Tuning a minibinder against an Acidithrix DUF501 protein

The target, a DUF501 domain-containing protein from Acidithrix (possibly one domain of it): MNIDLWEGPSEVDYNHVERLLGRPPQGRFVVVARRISTGIPSVIACWPIIEERLPMPTLFWLCDPPISLAVSRLESGGIIKEIRESLDLDLVEYGHRTYSSIRDGLIPDDYLGPRPSGGVGGTRSGFKCLHAHVGWHIVSKVDAPTLYVLEHHPQSLDLSDVRVLGMPAGLGCVSDLHVDALS

The starting binder, 65 residues long: KIYTAEEVEEMVNETVERYGIEREDVKDMFLMMAENKMTKEQMIEMLINELHPYAEEMIEVIESY

Computed backbone of the complex, before any changes:
Amino acid sequence: MNIDLWEGPSEVDYNHVERLLGRPPQGRFVVVARRISTGIPSVIACWPIIEERLPMPTLFWLCDPPISLAVSRLESGGIIKEIRESLDLDLVEYGHRTYSSIRDGLIPDDYLGPRPSGGVGGTRSGFKCLHAHVGWHIVSKVDAPTLYVLEHHPQSLDLSDVRVLGMPAGLGCVSDLHVDALS
Amino acid sequence: KIYTAEEVEEMVNETVERYGIEREDVKDMFLMMAENKMTKEQMIEMLINELHPYAEEMIEVIESY
């Protein structure tokens, strides 16, 4: 599998991610965004299969404490219901298909073990988890729920102190998504 | 143990009833696990490693089956 083309994290990055997640990461991951002011990982990309036996639906994990806290406050304030009632869910569905296509493309066609399904946050339809959507938006710039938040609650979520890095093998298409959407 | 589709549906219903969680918030994860014919141990291990907001609740239900 192309997992071998993903260089493992440095010891420093591994230790930061473990602290930020609150547990040892179990699969291969690459840091794909960092907080500009501190250099600490903000988003990691996670290989979608652990040990040829466990599927992992979430490809991009948000691990940035100021952003995670802001997202948690939005969720506690009712943002999930607000988005479900206000946003055209066809936009969310397109995002789920794009996300799952990219994640599933990492997995060899001849892999016989369990496979992830669903899109952002493992969700096949609708909108469930803003944390997962913000992590996806940071790298892709095309997430409809996050764009809604930035438009309607601009002082509640600040993504300006995050720098996106180069994508690991198989994820280069993520960098092109917002360019295509703007054209 | 490989669970039937009925048993997984019961897990979804129990998660909704026990914790007041909306069905739409957990059903897709249970469906993925059922379609992959995952064992109890695989389901729990996957949920421990996944960033799902209700992973702990789902684990508690799965453990009872």
């Amino acid at each position: 599998m192309n997992i071998d083309l993903w260089e493992g994290p440095s010891e420093v990055d591994y230790n930061h991610v473990e602290r930020l997640l609150g547990r040892p990461p179990q699969g291969r991951f690459v840091v794909v965004a960092r907080r500009i002011s501190t250099g600490i990982p903000s988003v990691i990309a996670c290989w979608p299969i652990i040990e040829e036996r466990l599927p992992m639906p979430t490809l991009f994990w948000l691990c940035d404490p100021p952003i995670s806290l802001a997202v948690s406050r939005l969720e506690s304030g009712g943002i999930i219901k607000e988005i479900r009632e206000s946003l055209d869910l066809d936009l969310v569905e397109y995002g789920h298909r794009t996300y799952s296509s990219i994640r599933d493309g990492l997995i060899p066609d001849d892999y016989l073990g369990p496979r992830p399904s669903g899109g952002v946050g493992g969700t096949r339809s609708g909108f469930k988890c803003l944390h997962a959507h913000v992590g996806w938006h940071i790298v892709s710039k095309v997430d409809a729920p996050t764009l809604y938040v930035l438009e309607h609650h601009p002082q509640s979520l600040d993504l300006s102190d995050v720098r996106v890095l180069g994508m690991p093998a198989g994820l280069g298409c993520v960098s092109d998504l917002h360019v295509d959407a703007l054209s | 143990k490989i669970y039937t589709a009925e048993e997984v549906e019961e897990m979804v219903n129990e998660t909704v009833e026990r914790y007041g969680i909306e069905r739409e918030d957990v059903k897709d994860m249970f469906l993925m696990m059922a379609e992959n014919k995952m064992t109890k141990e695989q389901m729990i291990e996957m949920l421990i490693n996944e960033l799902h907001p209700y992973a702990e609740e789902m684990i508690e239900v799965i453990e009872s089956y």

The site is mostly loops. The binder's second helix lies against target P55 and P57 and reaches target P114 to P116, R124 and K128. Its third helix follows target R53 to T58, and the loop after it meets target W61.

All structures and binding outcomes here are predictions from computer models, not measurements. Each trial makes substitutions in the parent sequence, the best binder so far, and is compared with it.

Trial 1. E to M at position 22 and D to F at position 25 replace two acids at the interface's edge. Both graze target R84, and D25 also brushes target K128. How would you describe their impact on binding? Prediction: Negligible, most likely. F25 rests against target K128, while M22 finds no lasting partner. Binder E24 and D28 gain salt bridges to target R84 and K128, respectively, perhaps compensating for the acids removed. The parent sequence stays.

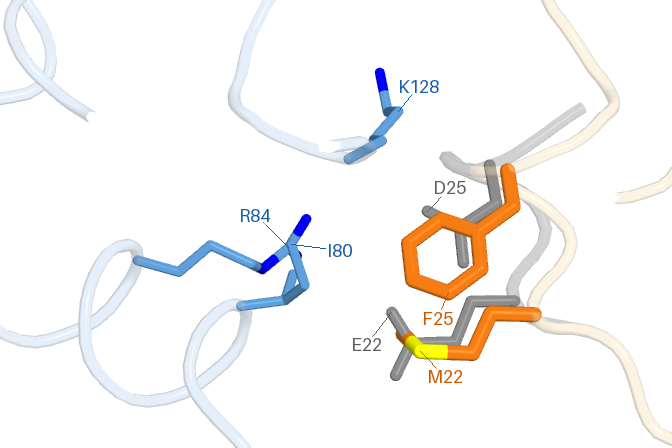
E to M at position 22 and D to F at position 25 near target I80, R84 and K128, with old side chains gray, new ones orange and target residues blue. In every panel, a dashed line is a polar contact in that particular model; some don't hold up in repeat predictions, and the text doesn't count them.

Trial 2. M to L at position 32 alters a residue touching target P55, P57 and P116. Q to L at position 42 alters one that touches target L54 and hydrogen bonds to the backbone of target R53. Is this likely to hurt the interaction? Prediction: No, it should actually help. L32 settles against target P116 and S117, and L42 keeps the L54 contact without the hydrogen bond. Leucine plausibly suits these nonpolar surfaces, though the credit cannot be divided between the substitutions. Both enter the parent sequence.

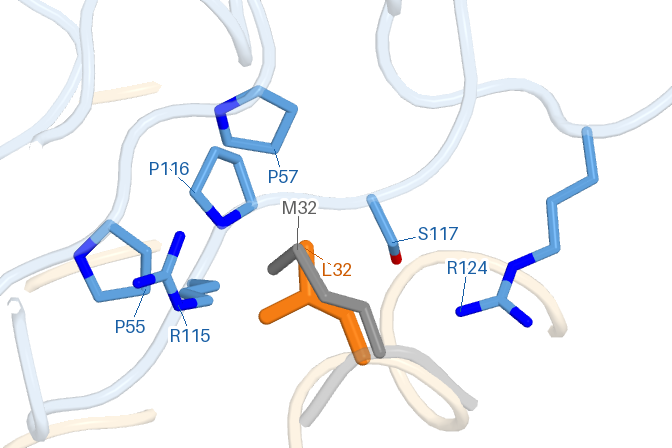
M to L at position 32, with target P55, P57, R115, P116, S117 and R124.

Trial 3. E to Q at position 10 and K to E at position 27 change residues with no lasting hold on the target. Do they disrupt association? Prediction: No, association is promoted. Neither new residue engages the target, but binder E24 pairs with target R84, binder M29 reaches target G122, and binder M46 reaches target P57. The binder's slightly more negative charge may suit this basic site, but the cause is uncertain. Both substitutions are carried forward.

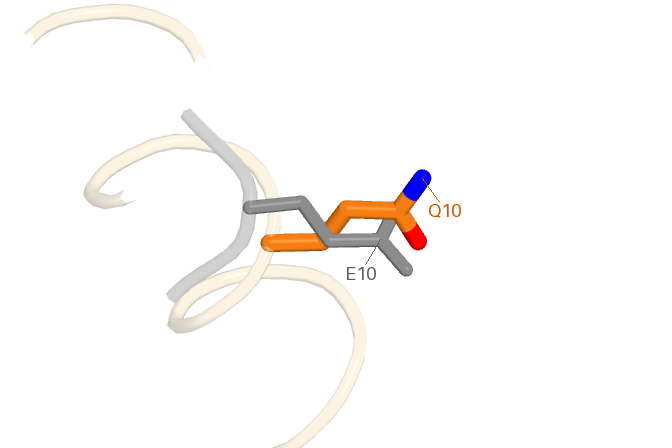
E to Q at position 10, with no target residue near enough to draw.

Trial 4. I to V at position 21 trims a loop residue that does not engage the target. L to Q at position 51 replaces one nestled against target R23 and W61. What is the impact on binding? Prediction: Negative, most likely. Q51 keeps W61 and hydrogen bonds to the backbone of target L62, but loses R23, while V21 remains uninvolved. A polar amide may be a poorer neighbor than leucine for tryptophan and the arginine's hydrocarbon stem. Neither substitution is kept.

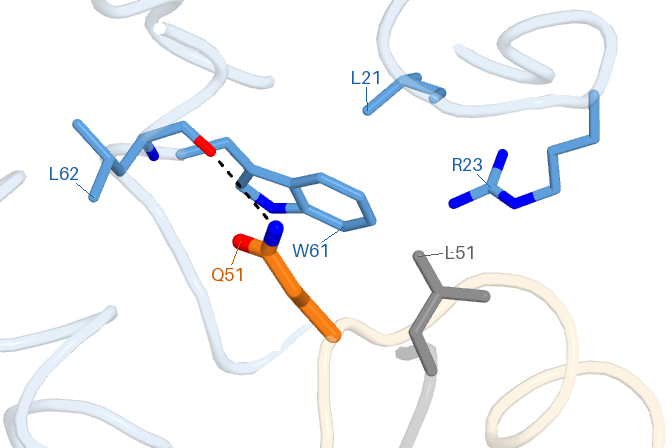
L to Q at position 51, with target L21, R23, W61 and L62.

Trial 5. I to T at position 2 and Y to Q at position 19 make two residues outside the interface more polar. Could they hurt the interaction? Prediction: Yes, they likely do. The new residues also stay clear of the target, while binder M29 and M46 let go of target G122 and P57, respectively. No direct contact explains the decline, though the larger originals may support the binder's fold. The parent sequence stands.

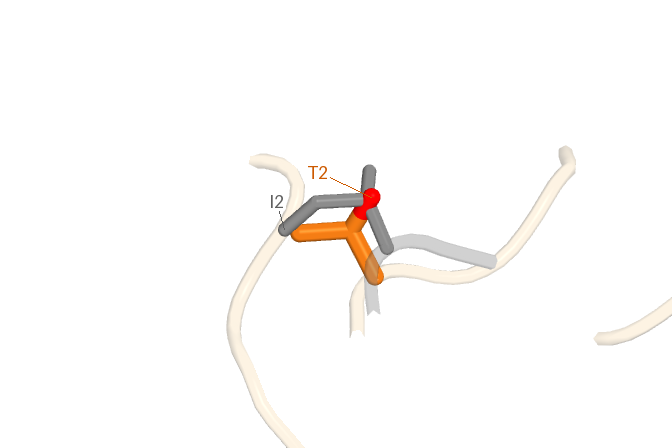
I to T at position 2, with no target residue within drawing range.

Trial 6. K to R at position 1, outside the interface, accompanies L to Q at position 51, where leucine touches target R23 and W61. Does this pair disrupt association? Prediction: Yes, association is weakened. Binder R1 makes no lasting contact, and Q51 holds only W61. Binder M46 trades target P57 for L54, and binder M29 leaves target G122. With so conservative a change at position 1, losing the leucine is the likelier cause. The pair is dropped.

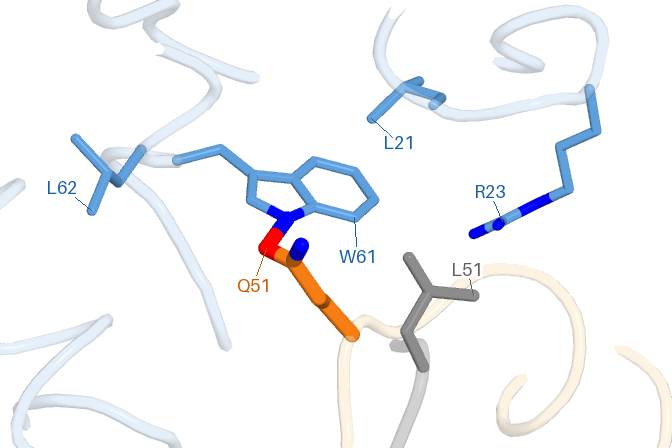
L to Q at position 51, beside target L21, R23, W61 and L62.

Trial 7. N to D at position 13 adds a charge away from the target, and L to Q at position 51 again replaces the leucine against target R23 and W61. How is binding affected? Prediction: Negatively, most likely. D13 stays uninvolved, Q51 retains only W61, and binder N49 loses its backbone hydrogen bond to target R23. Glutamine has now fared worse alongside three different substitutions, which suggests that position 51 prefers a hydrophobic side chain. The parent sequence is unchanged.

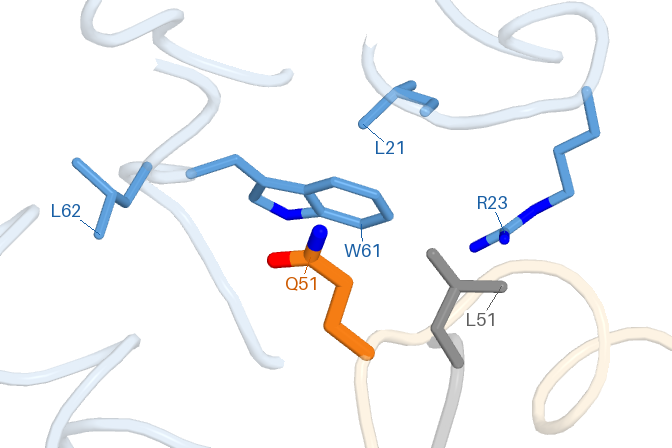
L to Q at position 51, shown among target L21, R23, W61 and L62.

Trial 8. E to L at position 9 and V to L at position 12 alter first-helix residues that do not engage the target. Are they likely to harm the interaction? Prediction: No, it probably stays the same. Neither leucine joins the interface. Binder L32 gains target P57, while binder M29 loses target G122 and binder M46 loses P57, so those last two contacts seem dispensable. Neither substitution is adopted.

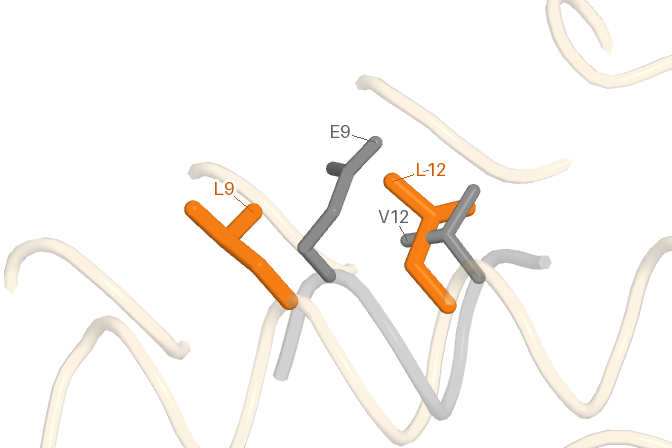
E to L at position 9 and V to L at position 12, with no target residue close enough to show.

Trial 9. D to S at position 28 removes an acid that lies against target R124 and hydrogen bonds to its backbone. L to Y at position 42 enlarges the residue touching target L54. Is association disrupted? Prediction: Yes, severely. The binder has no reliable modeled placement, so its new contacts are unknown. Serine may be too short to replace the aspartate, or tyrosine too bulky beside L54. Both are discarded.

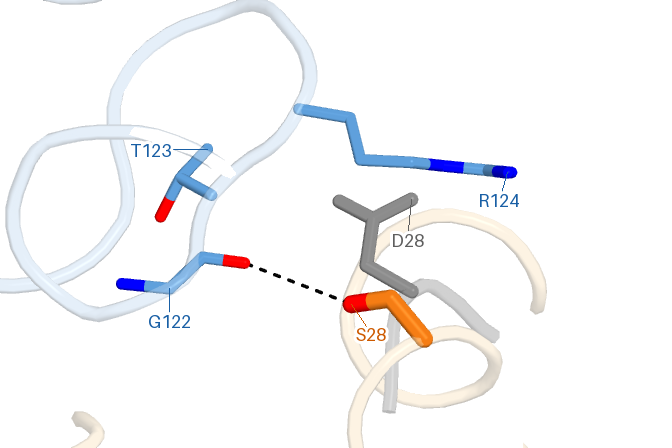
D to S at position 28, with target G122, T123 and R124.

Trial 10. M to R at position 29 changes a residue against target P57 and G122. M to I at position 38 changes one against target P55 and P114. What happens to binding? Prediction: The impact is most likely strongly negative. Again the model cannot place the binder with confidence. Arginine may be hard to bury against proline, and branched isoleucine may lack methionine's flexible reach. The parent sequence keeps both methionines.

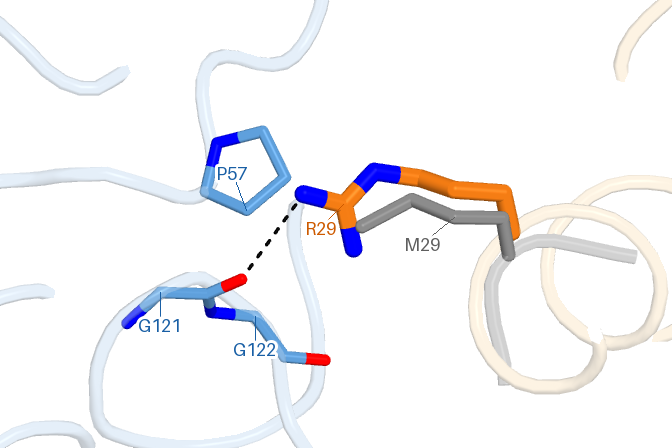
M to R at position 29, with target P57, G121 and G122.

Trial 11. L to Q at position 32 and L to T at position 42 put polar residues where the leucines meet target P116 and S117, and target L54, respectively. Is this likely to hurt the interaction? Prediction: Yes, considerably. Q32 hydrogen bonds to the backbone of S117 but loses P116, and T42 only skims target L54 and P55. Binder N36 also gains a hydrogen bond to S117 and loses target P114. The new bonds apparently cannot repay the lost nonpolar contact, and both leucines stay.

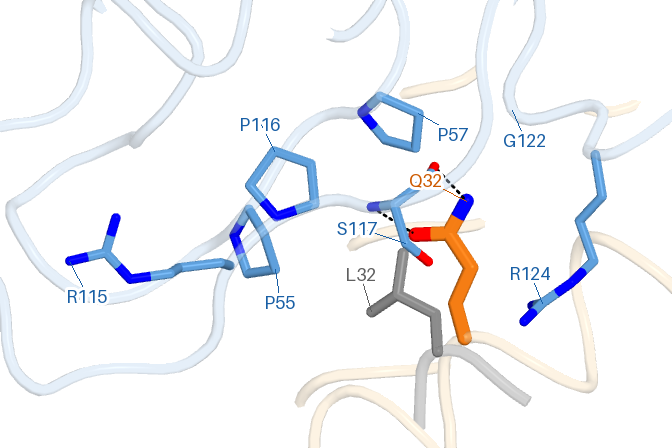
L to Q at position 32, with target P55, P57, P116, S117 and R124.

Trial 12. E to Y at position 24 replaces an acid that pairs with target R84 and touches target K128. E to R at position 50 replaces one that lies against target P57 and T58, hydrogen bonding to T58's side chain and backbone. Do they disrupt association? Prediction: Yes, greatly. Y24 keeps both neighbors without the salt bridge, while R50 merely brushes target R23, P55 and M56. Binder M29 and M38 lose target P57 and P55, respectively. Arginine cannot accept hydrogen bonds as glutamate does, which may unseat this region. Neither change is retained.

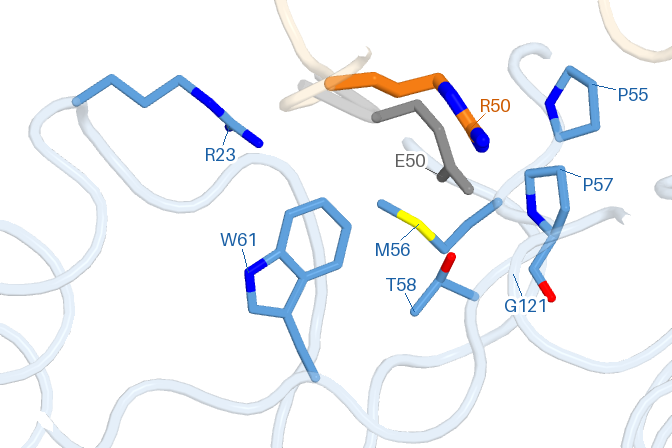
E to R at position 50, with target R23, P55, M56, P57, T58 and W61.

Trial 13. E to L at position 45 changes a residue that forms a salt bridge with target R53 and touches target L54. E to P at position 50 changes the hydrogen-bonding partner of target T58. How would you describe the impact on binding? Prediction: Strongly negative, most likely. L45 keeps L54 and makes a backbone hydrogen bond to target Q26, but the salt bridge is gone. P50 only grazes target R23 and W61. Proline has no polar group to offer T58 and may also distort the helix end. The parent sequence stands.

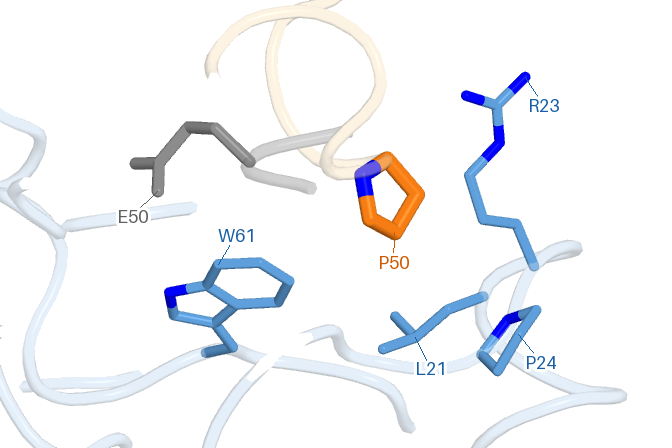
E to P at position 50, with the old binder laid onto the new pose near target L21, R23, P24 and W61.

Trial 14. L to M at position 32 restores the original residue where leucine touches target P116 and S117. M to W at position 46 enlarges a residue against target P55 and P57. Might this hurt the interaction? Prediction: Yes, it likely hurts a great deal. M32 touches all four of those target residues. W46 leaves P57, contacts target L54 and P55, and hydrogen bonds to the P55 backbone. Binder M29 loses target P57 and G122. Since the starting design accommodates M32, tryptophan's bulk is the stronger suspect, though it is not tested alone. Both are dropped.

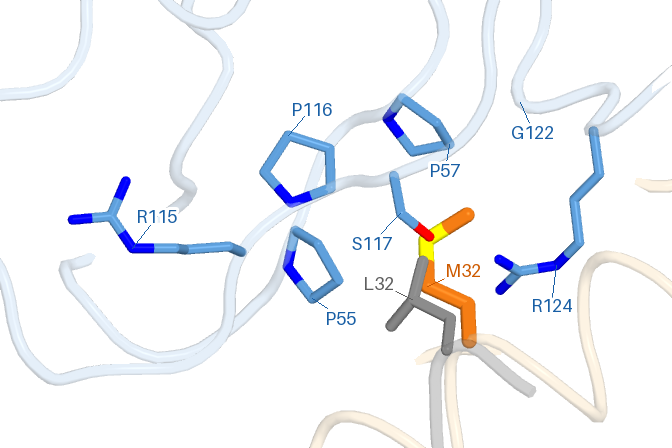
L to M at position 32, with target P55, P57, P116, S117 and R124.

Trial 15. L to V at position 42 shortens the side chain touching target L54, and E to K at position 50 reverses the charge beside target P57 and T58. Is association disrupted? Prediction: Yes, substantially. V42 has only a glancing hold on target R53 and L54. K50 moves to target I50 and M56 and hydrogen bonds to the backbone of target P55. All three replacements for binder E50 lose T58, and each time binder M29 loses P57, suggesting that the glutamate anchors this region. The parent sequence remains.

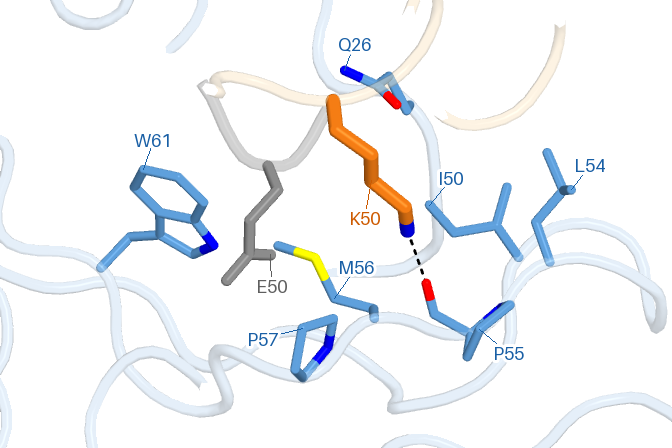
E to K at position 50, with target Q26, I50, L54, P55, M56, P57 and W61.

Trial 16. L to Y at position 31 and E to D at position 35 alter two neighbors of target R124: the leucine leans on it, and the glutamate forms a salt bridge with it. What is the impact on binding? Prediction: Negligible, most likely. Y31 makes only light contact, but D35 preserves the salt bridge, and binder N36 adds side contact with target R115. Keeping the charge may matter more here than side-chain length. Neither substitution is carried forward.

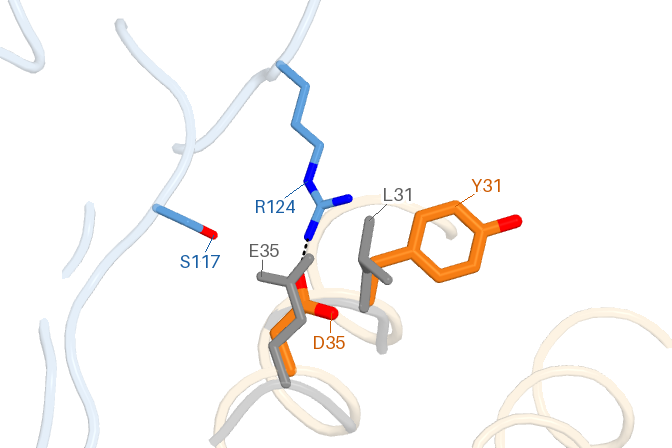
E to D at position 35 and L to Y at position 31, with target S117 and R124.

The best design comes from trial 3. It carries E to Q at position 10, K to E at position 27, M to L at position 32 and Q to L at position 42. It is predicted to bind better than the start, with a confidently modeled interface.

Its sequence: KIYTAEEVEQMVNETVERYGIEREDVEDMFLLMAENKMTKELMIEMLINELHPYAEEMIEVIESY

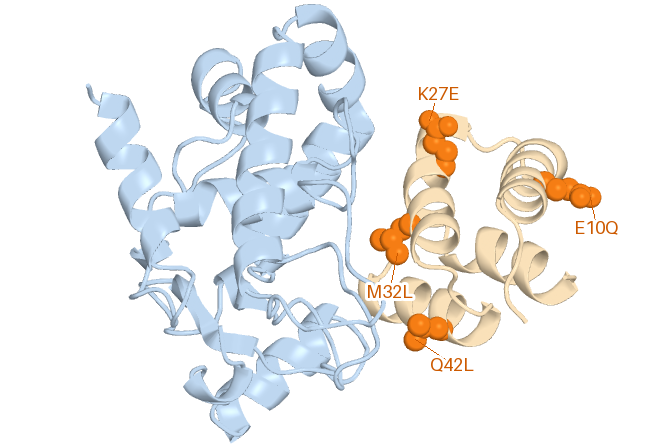
The final complex, with the target pale blue, the binder pale orange and side chains that differ from the start as orange spheres.

So what does this target want? Because substitutions come in pairs, preferences at single positions are inferences. The predictions favor a core of medium-sized hydrophobic side chains: binder M29, L32, M38 and M46 across target P55, P57, P114 and P116, binder L42 against target L54, and binder L51 against target R23 and W61.

Around that core, they favor acids. Binder E50 hydrogen bonds to target T58, and binder D28 to the backbone of target R124. Binder E24, E45 and E35 pair with target R84, R53 and R124, respectively, with aspartate apparently tolerated at position 35.

The predictions argue against positive charge at binder positions 29 and 50, proline at 50, bulky aromatics at 42 and 46, short branched residues at 42, and glutamine at 32 or 51. Above all, they favor keeping the binder's nonpolar contacts and E50 rather than trading them for new hydrogen bonds.